Scientist: The target is ribonuclease P protein component 4 from Methanosarcinales.

Its sequence is: MRRKNKKEWIREMAHKRIRLLFKLAEESFEKAPRLSNRYVQLAKKISMRHRIRMPRALKRRICKECGTFLVPGSNCRIRIRNDRILTTCLECGMIMRIPF

The starting binder is: DKPLELSEEQVEELKKLFSEVAELLKEQGMTVKAEAIEMIGKFISNPENYGDPDAKEQLELLKEFEDVSEEVKERIEKILKILQ

Predicted structure:
Amino acid sequence: MRRKNKKEWIREMAHKRIRLLFKLAEESFEKAPRLSNRYVQLAKKISMRHRIRMPRALKRRICKECGTFLVPGSNCRIRIRNDRILTTCLECGMIMRIPF
Amino acid sequence: DKPLELSEEQVEELKKLFSEVAELLKEQGMTVKAEAIEMIGKFISNPENYGDPDAKEQLELLKEFEDVSEEVKERIEKILKILQ
């Protein structure tokens, strides 16, 4: 029981750390966009290390090709075509196609 | 991996430093950064997590912000020194 509660506590902390890292990335984007990228990459490392399933909304904020923190209207473009959401990373040109 | 063992004096110094950093960040209006420091402090309050590389990387990144005061950066350096 205590070992199970310890693993649960670590996973609960990891979830909170991931969400806080994305908040930090959002706050830092305008003044320090390279730091925002490193924050979301760190969140990704934590997710992998503790086997946390990252919420899709957060996962979609990371370019799959170059790892950039995606901010619509700034460094990525969102378009809707044929019932899909097309997110183009303007840093590397990667197009992520997300079905509705 | 190999456990990082800290003396009781080092553990108490760590607790003090995390508290001071969080308070300084709050006084400076940096609420999210303060929450992040408090979360790291909670996470590494467990001795098994003293050597966590992600916590150390997050502390390093916080020092790189231009708007983070030198008082905060100095205390983060002391935390990192104790953790390695």

Colleague: All the structures and binding outcomes we discuss are computed predictions, not measurements.

Scientist: Were the binder to carry F43E, how would it fare against the starting design?

Colleague: Likely far worse, so F43 stays. From the binder's second helix, its ring lies against the target's M13 and R17. Glutamate still touches M13 and forms a salt bridge with R17, but that charge pair apparently cannot replace a broad, nonpolar ring.

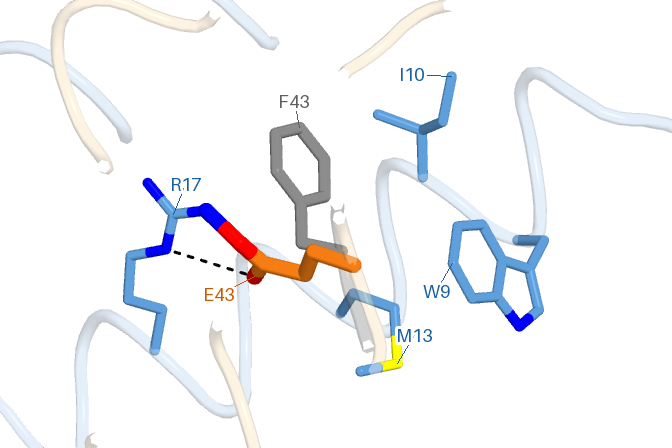
F43E near target residues W9, I10, M13 and R17, with the old side chain gray, the new one orange and the target's residues blue. Only one of the repeated predictions is pictured each time, with dashes for its possible hydrogen bonds; only those that persist from model to model count as bonds in the text.

Scientist: Is V11A expected to raise or lower affinity?

Colleague: It is expected to raise it, making this the best design so far. Position 11, in the binder's first helix, has no lasting target contact with either side chain. Elsewhere, binder F65 gains a contact with target A32, but the contacts don't clearly explain the improvement.

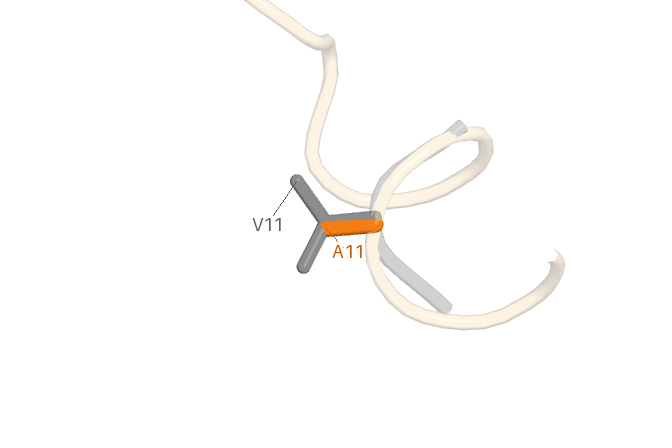
V11A, with no target residue near enough to be drawn.

Scientist: After A36W, does the binder attach better than before?

Colleague: No, it is predicted to attach less well, and the edit is dropped. A36, in the binder's second helix, touches target L24. Tryptophan also reaches target R17 and L21, but the binder shifts. New contacts appear, including a hydrogen bond from binder K33 to target Y39, while binder V32, K42 and F43 lose touch with target E27, M13 and R17, respectively. The bulky ring probably disturbs the surrounding fit.

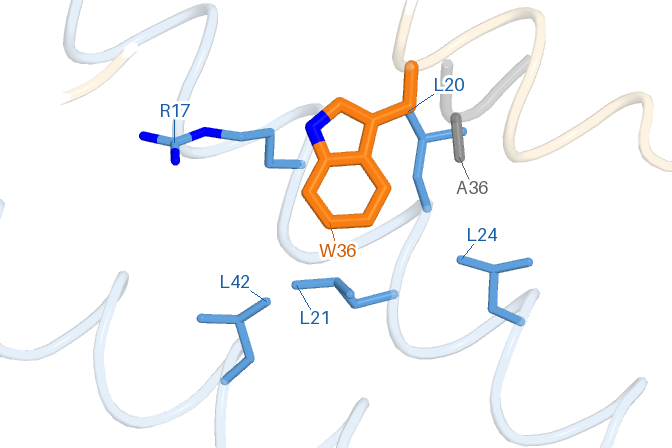
A36W with target residues R17, L20, L21, L24 and L42.

Scientist: Does K33L favour binding or disfavour it?

Colleague: The prediction strongly disfavours it, so K33 remains. This second-helix lysine forms a salt bridge with target E27. Leucine cannot, and the binder adopts a different placement, with the leucine against target F100. The charge pair may help set the binder's position.

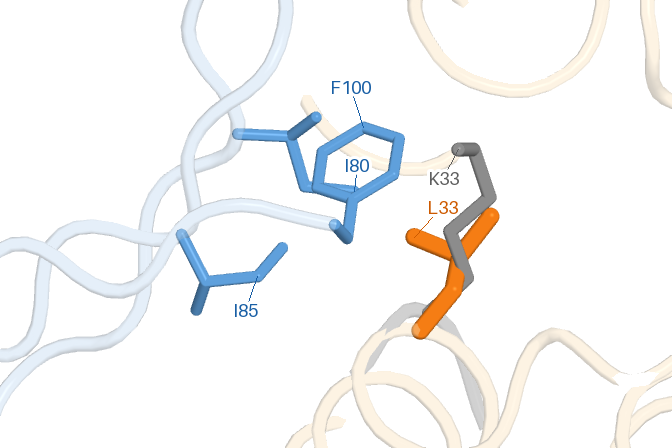
K33L, with the old binder laid onto the new pose, near target residues I80, I85 and F100.

Scientist: Does F43Y bring stronger binding than the best design so far?

Colleague: No, predicted binding weakens, and phenylalanine is kept. In this design, binder F43 nestles against target W9, I10, M13 and R17, whereas tyrosine retains only M13 and R17. Its added hydroxyl may alter how the ring sits in this largely nonpolar patch.

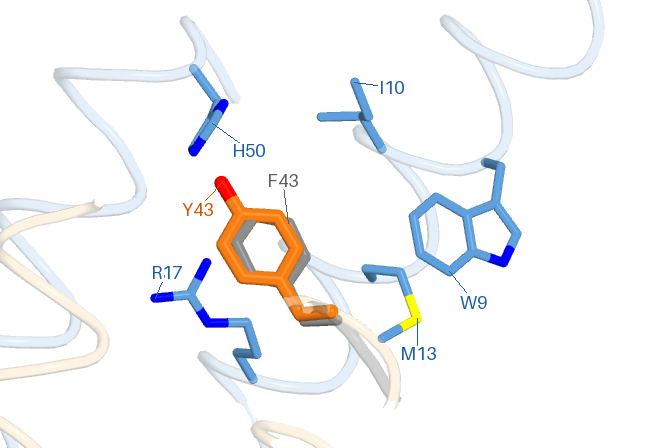
F43Y with target residues W9, I10, M13, R17 and H50.

Scientist: How would the binder fare with E64P?

Colleague: Likely worse, so it isn't adopted. E64, in the binder's third helix, touches target L35 and forms a salt bridge with R38. Proline keeps only the L35 contact. Binder L61 gains contact with target L35 and a backbone hydrogen bond to Y39, while binder F65 loses target A32. The missing charge need not be the cause, since proline also tends to distort helices.

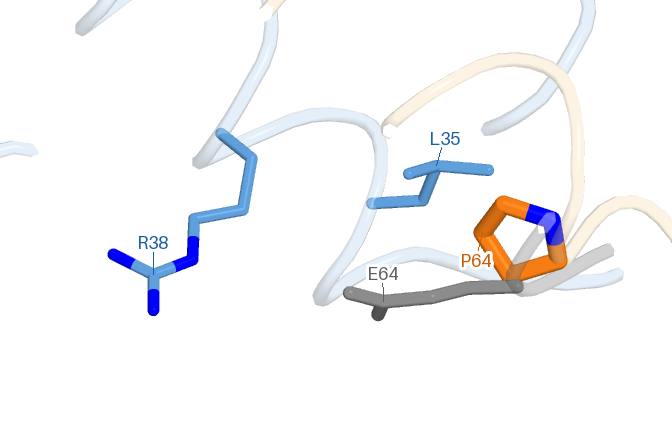
E64P beside target residues L35 and R38.

Scientist: Should we expect D54Y to enhance affinity or reduce it?

Colleague: It is expected to reduce it sharply, so D54 stays. This third-helix aspartate rests against target L42 and I46 and makes a salt bridge with R49. With tyrosine, the binder cannot be placed reliably, so its new contacts are unknown. Lost charge and added bulk could both contribute.

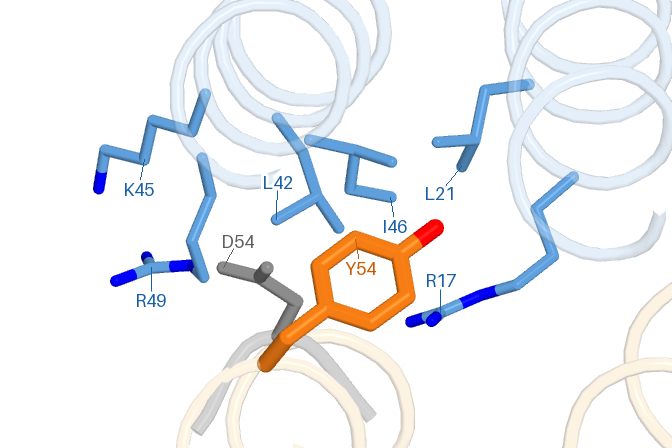
D54Y laid onto the earlier design's pose, with target residues R17, L21, L42, K45, I46 and R49.

Scientist: Does the binder attach better after F65E?

Colleague: Yes, it is predicted to, and V11A+F65E becomes the best design so far. F65, in a binder loop, lies against target S28, A32, L35 and Y39. Glutamate gives up A32, stays against L35 and Y39, and adds hydrogen bonds to S28 and Y39. Both carry hydroxyl groups, which plausibly suit a carboxylate better than a ring with no polar group.

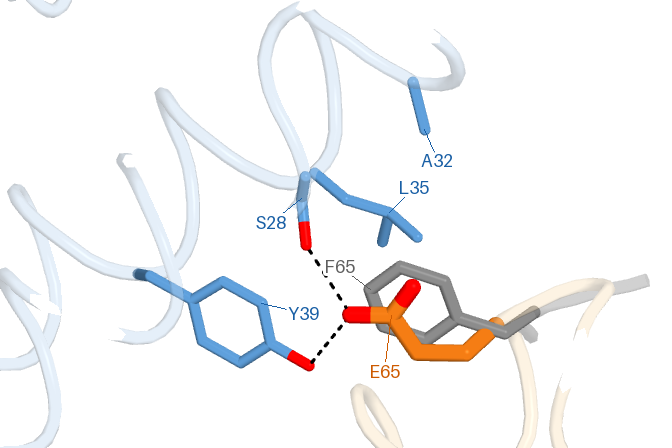
F65E with target residues S28, A32, L35 and Y39.

Scientist: Does P53S help binding or hinder it?

Colleague: Neither, by the prediction, and proline is retained. Either residue, in the binder's third helix, only grazes target R49, so there seems to be little at stake.

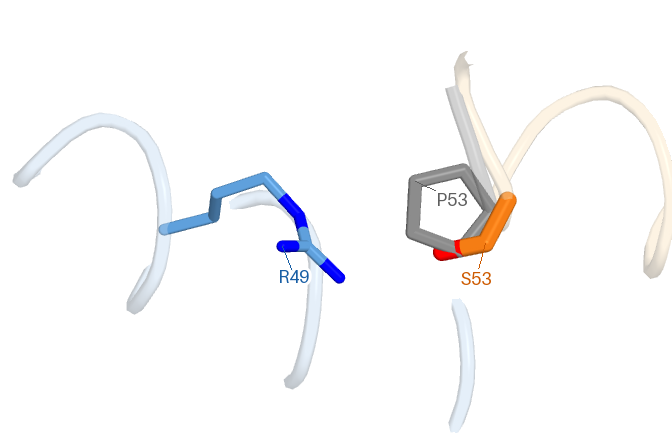
P53S beside target residue R49.

Scientist: Does E64Q produce stronger binding?

Colleague: No, modelled binding roughly matches the best design so far, which keeps E64. Here the binder's glutamate pairs with target R34 and touches L35. Glutamine keeps L35 but loses the salt bridge. That suggests the charge is dispensable, and that proline's earlier cost comes from its backbone, although the two steps start from different designs.

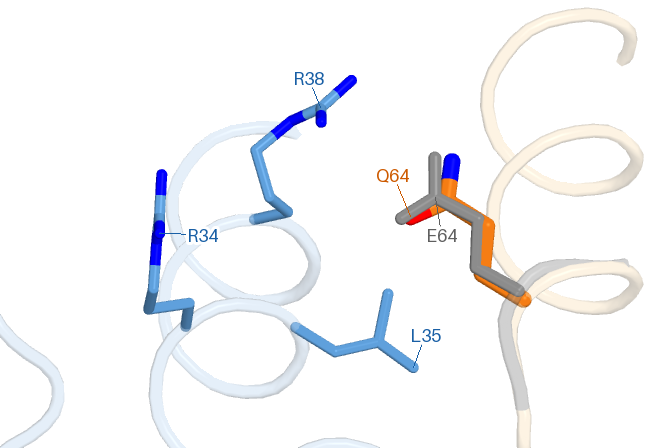
E64Q with target residues R34, L35 and R38.

Scientist: Were the binder to carry F43Y now, with F65E in place, how would it fare?

Colleague: Likely on par with the best design so far, so F43 remains. Tyrosine again loses target W9 and I10 while holding M13 and R17. These contacts don't explain why the same loss matters in the earlier step and not here. In neither setting does the hydroxyl help.

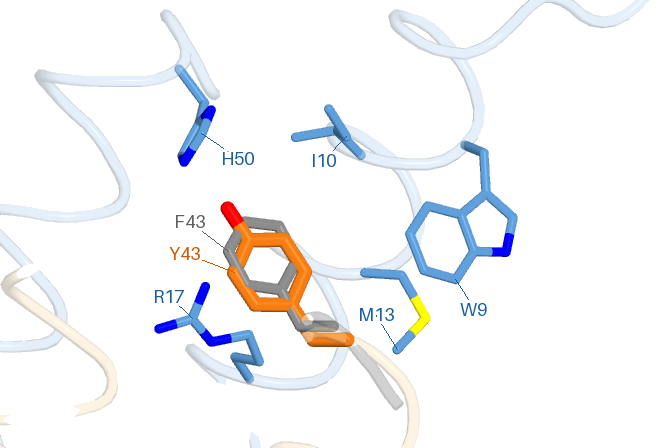
F43Y in the design carrying F65E, with target residues W9, I10, M13, R17 and H50.

Scientist: Is V32P expected to increase affinity or decrease it?

Colleague: It is expected to do neither, and valine stays. V32, in the binder's second helix, touches target K23, L24 and E27. Proline touches only E27, but binder E35 gains a salt bridge with target K23, which may offset the loss.

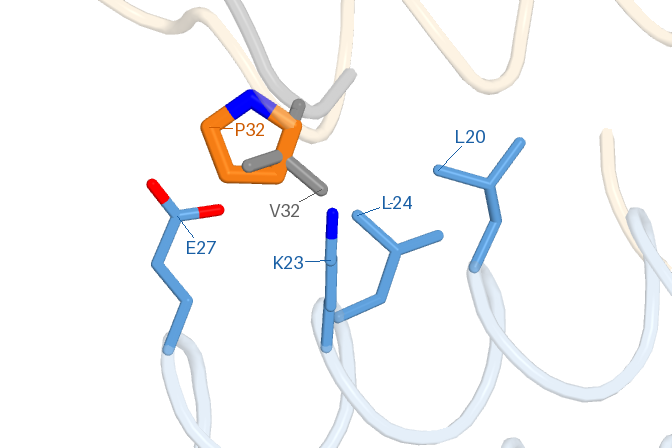
V32P with target residues L20, K23, L24 and E27.

Scientist: With L62F, does the binder hold on better?

Colleague: No, it is predicted to hold about as before, so the edit is left out. L62, in the binder's third helix, just brushes target Y39. Phenylalanine settles against both Y39 and target L24, yet the added contact brings no evident gain, and the contacts don't show why.

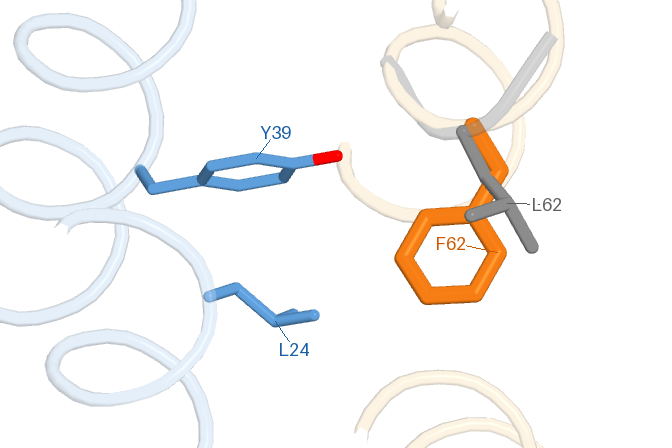
L62F beside target residues L24 and Y39.

Scientist: Does the reversal A11V favour binding or disfavour it?

Colleague: Neither, it seems from the prediction, so A11 is carried forward. Again, neither side chain makes a lasting contact with the target. Alanine's earlier advantage doesn't show with F65E present, so it may depend on the rest of the binder or reflect variation between predictions.

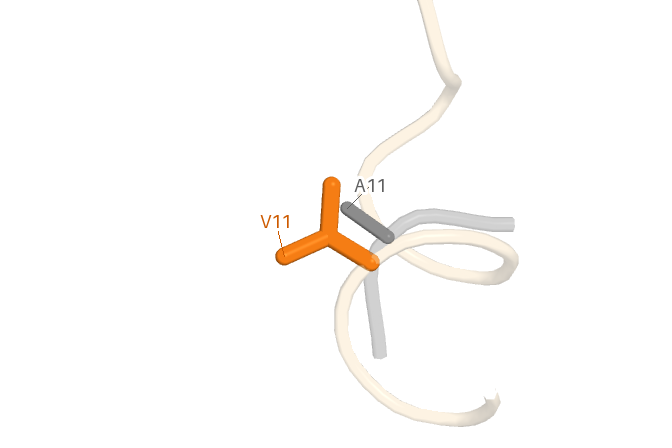
A11V, with no target residue close enough to appear.

Scientist: Does M39R lead to stronger binding?

Colleague: No, computed binding weakens greatly, and methionine is kept. From the binder's second helix, M39 lies among target M13, K16, R17 and L20. The arginine variant has no dependable placement to read contacts from. A likely difficulty is that it replaces a nonpolar side chain with a positive charge beside the already positive K16 and R17.

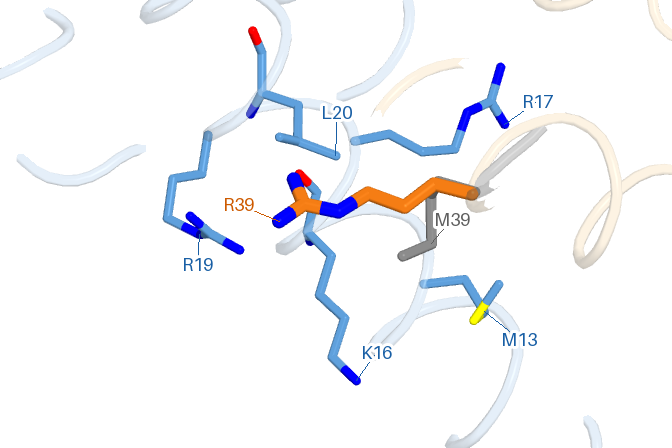
M39R laid onto the earlier design's pose, with target residues M13, K16, R17, R19 and L20.

Scientist: How would L61S compare with the best design so far?

Colleague: It is predicted to be far worse, so L61 stays. This third-helix leucine leans on target R38 and Y39. With serine, where the binder sits becomes uncertain. A small polar side chain probably cannot cover the tyrosine ring and the arginine's hydrocarbon stretch as leucine does.

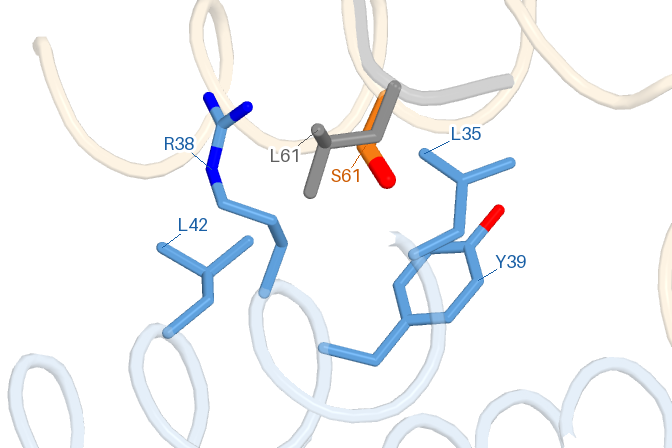
L61S laid onto the earlier design's pose, with target residues L35, R38, Y39 and L42.

Scientist: Which design is best overall?

Colleague: The one carrying V11A+F65E. It is predicted to bind far better than the starting design, and its interface is modelled with confidence.

Its sequence is: DKPLELSEEQAEELKKLFSEVAELLKEQGMTVKAEAIEMIGKFISNPENYGDPDAKEQLELLKEEEDVSEEVKERIEKILKILQ

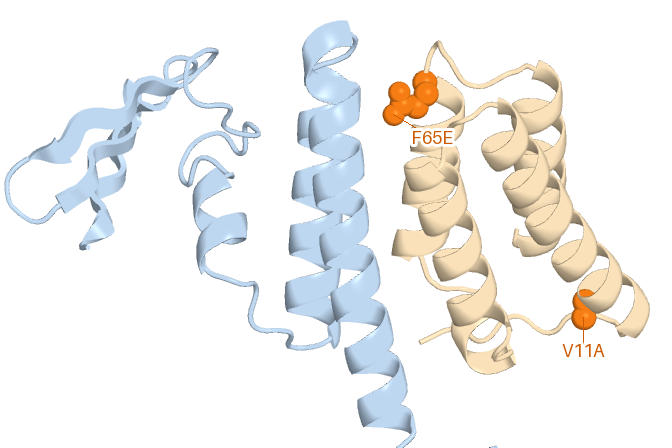
The whole final complex, with the target pale blue, the binder pale orange and the side chains of V11A+F65E as orange spheres.

Scientist: What does this target want from a binder?

Colleague: The predictions favour two helices that combine nonpolar contacts with mostly acidic partners for a positively charged surface. The key nonpolar side chains are binder M39 against target M13 and L20, binder F43 against target W9, I10, M13 and R17, and binder L61 against target R38 and Y39.

Among the charges, they favour keeping the binder's small, acidic D54 by target R49 and its basic K33 by target E27. Binder E48, D52 and E57 also pair with target K6, R17 and K45, respectively, though no step tests them. At binder position 65, they prefer glutamate, which can hydrogen-bond to target S28 and Y39, over phenylalanine. Binder positions 32, 53 and 62 tolerate the edits tried, and 64 accepts glutamine.

They argue against trading the key nonpolar residues for charged or small polar ones, replacing the charges at binder positions 33 and 54, or putting tryptophan at 36 or proline at 64. Touching more of the target is not enough: the predictions favour side chains whose size and chemistry match the patch they face.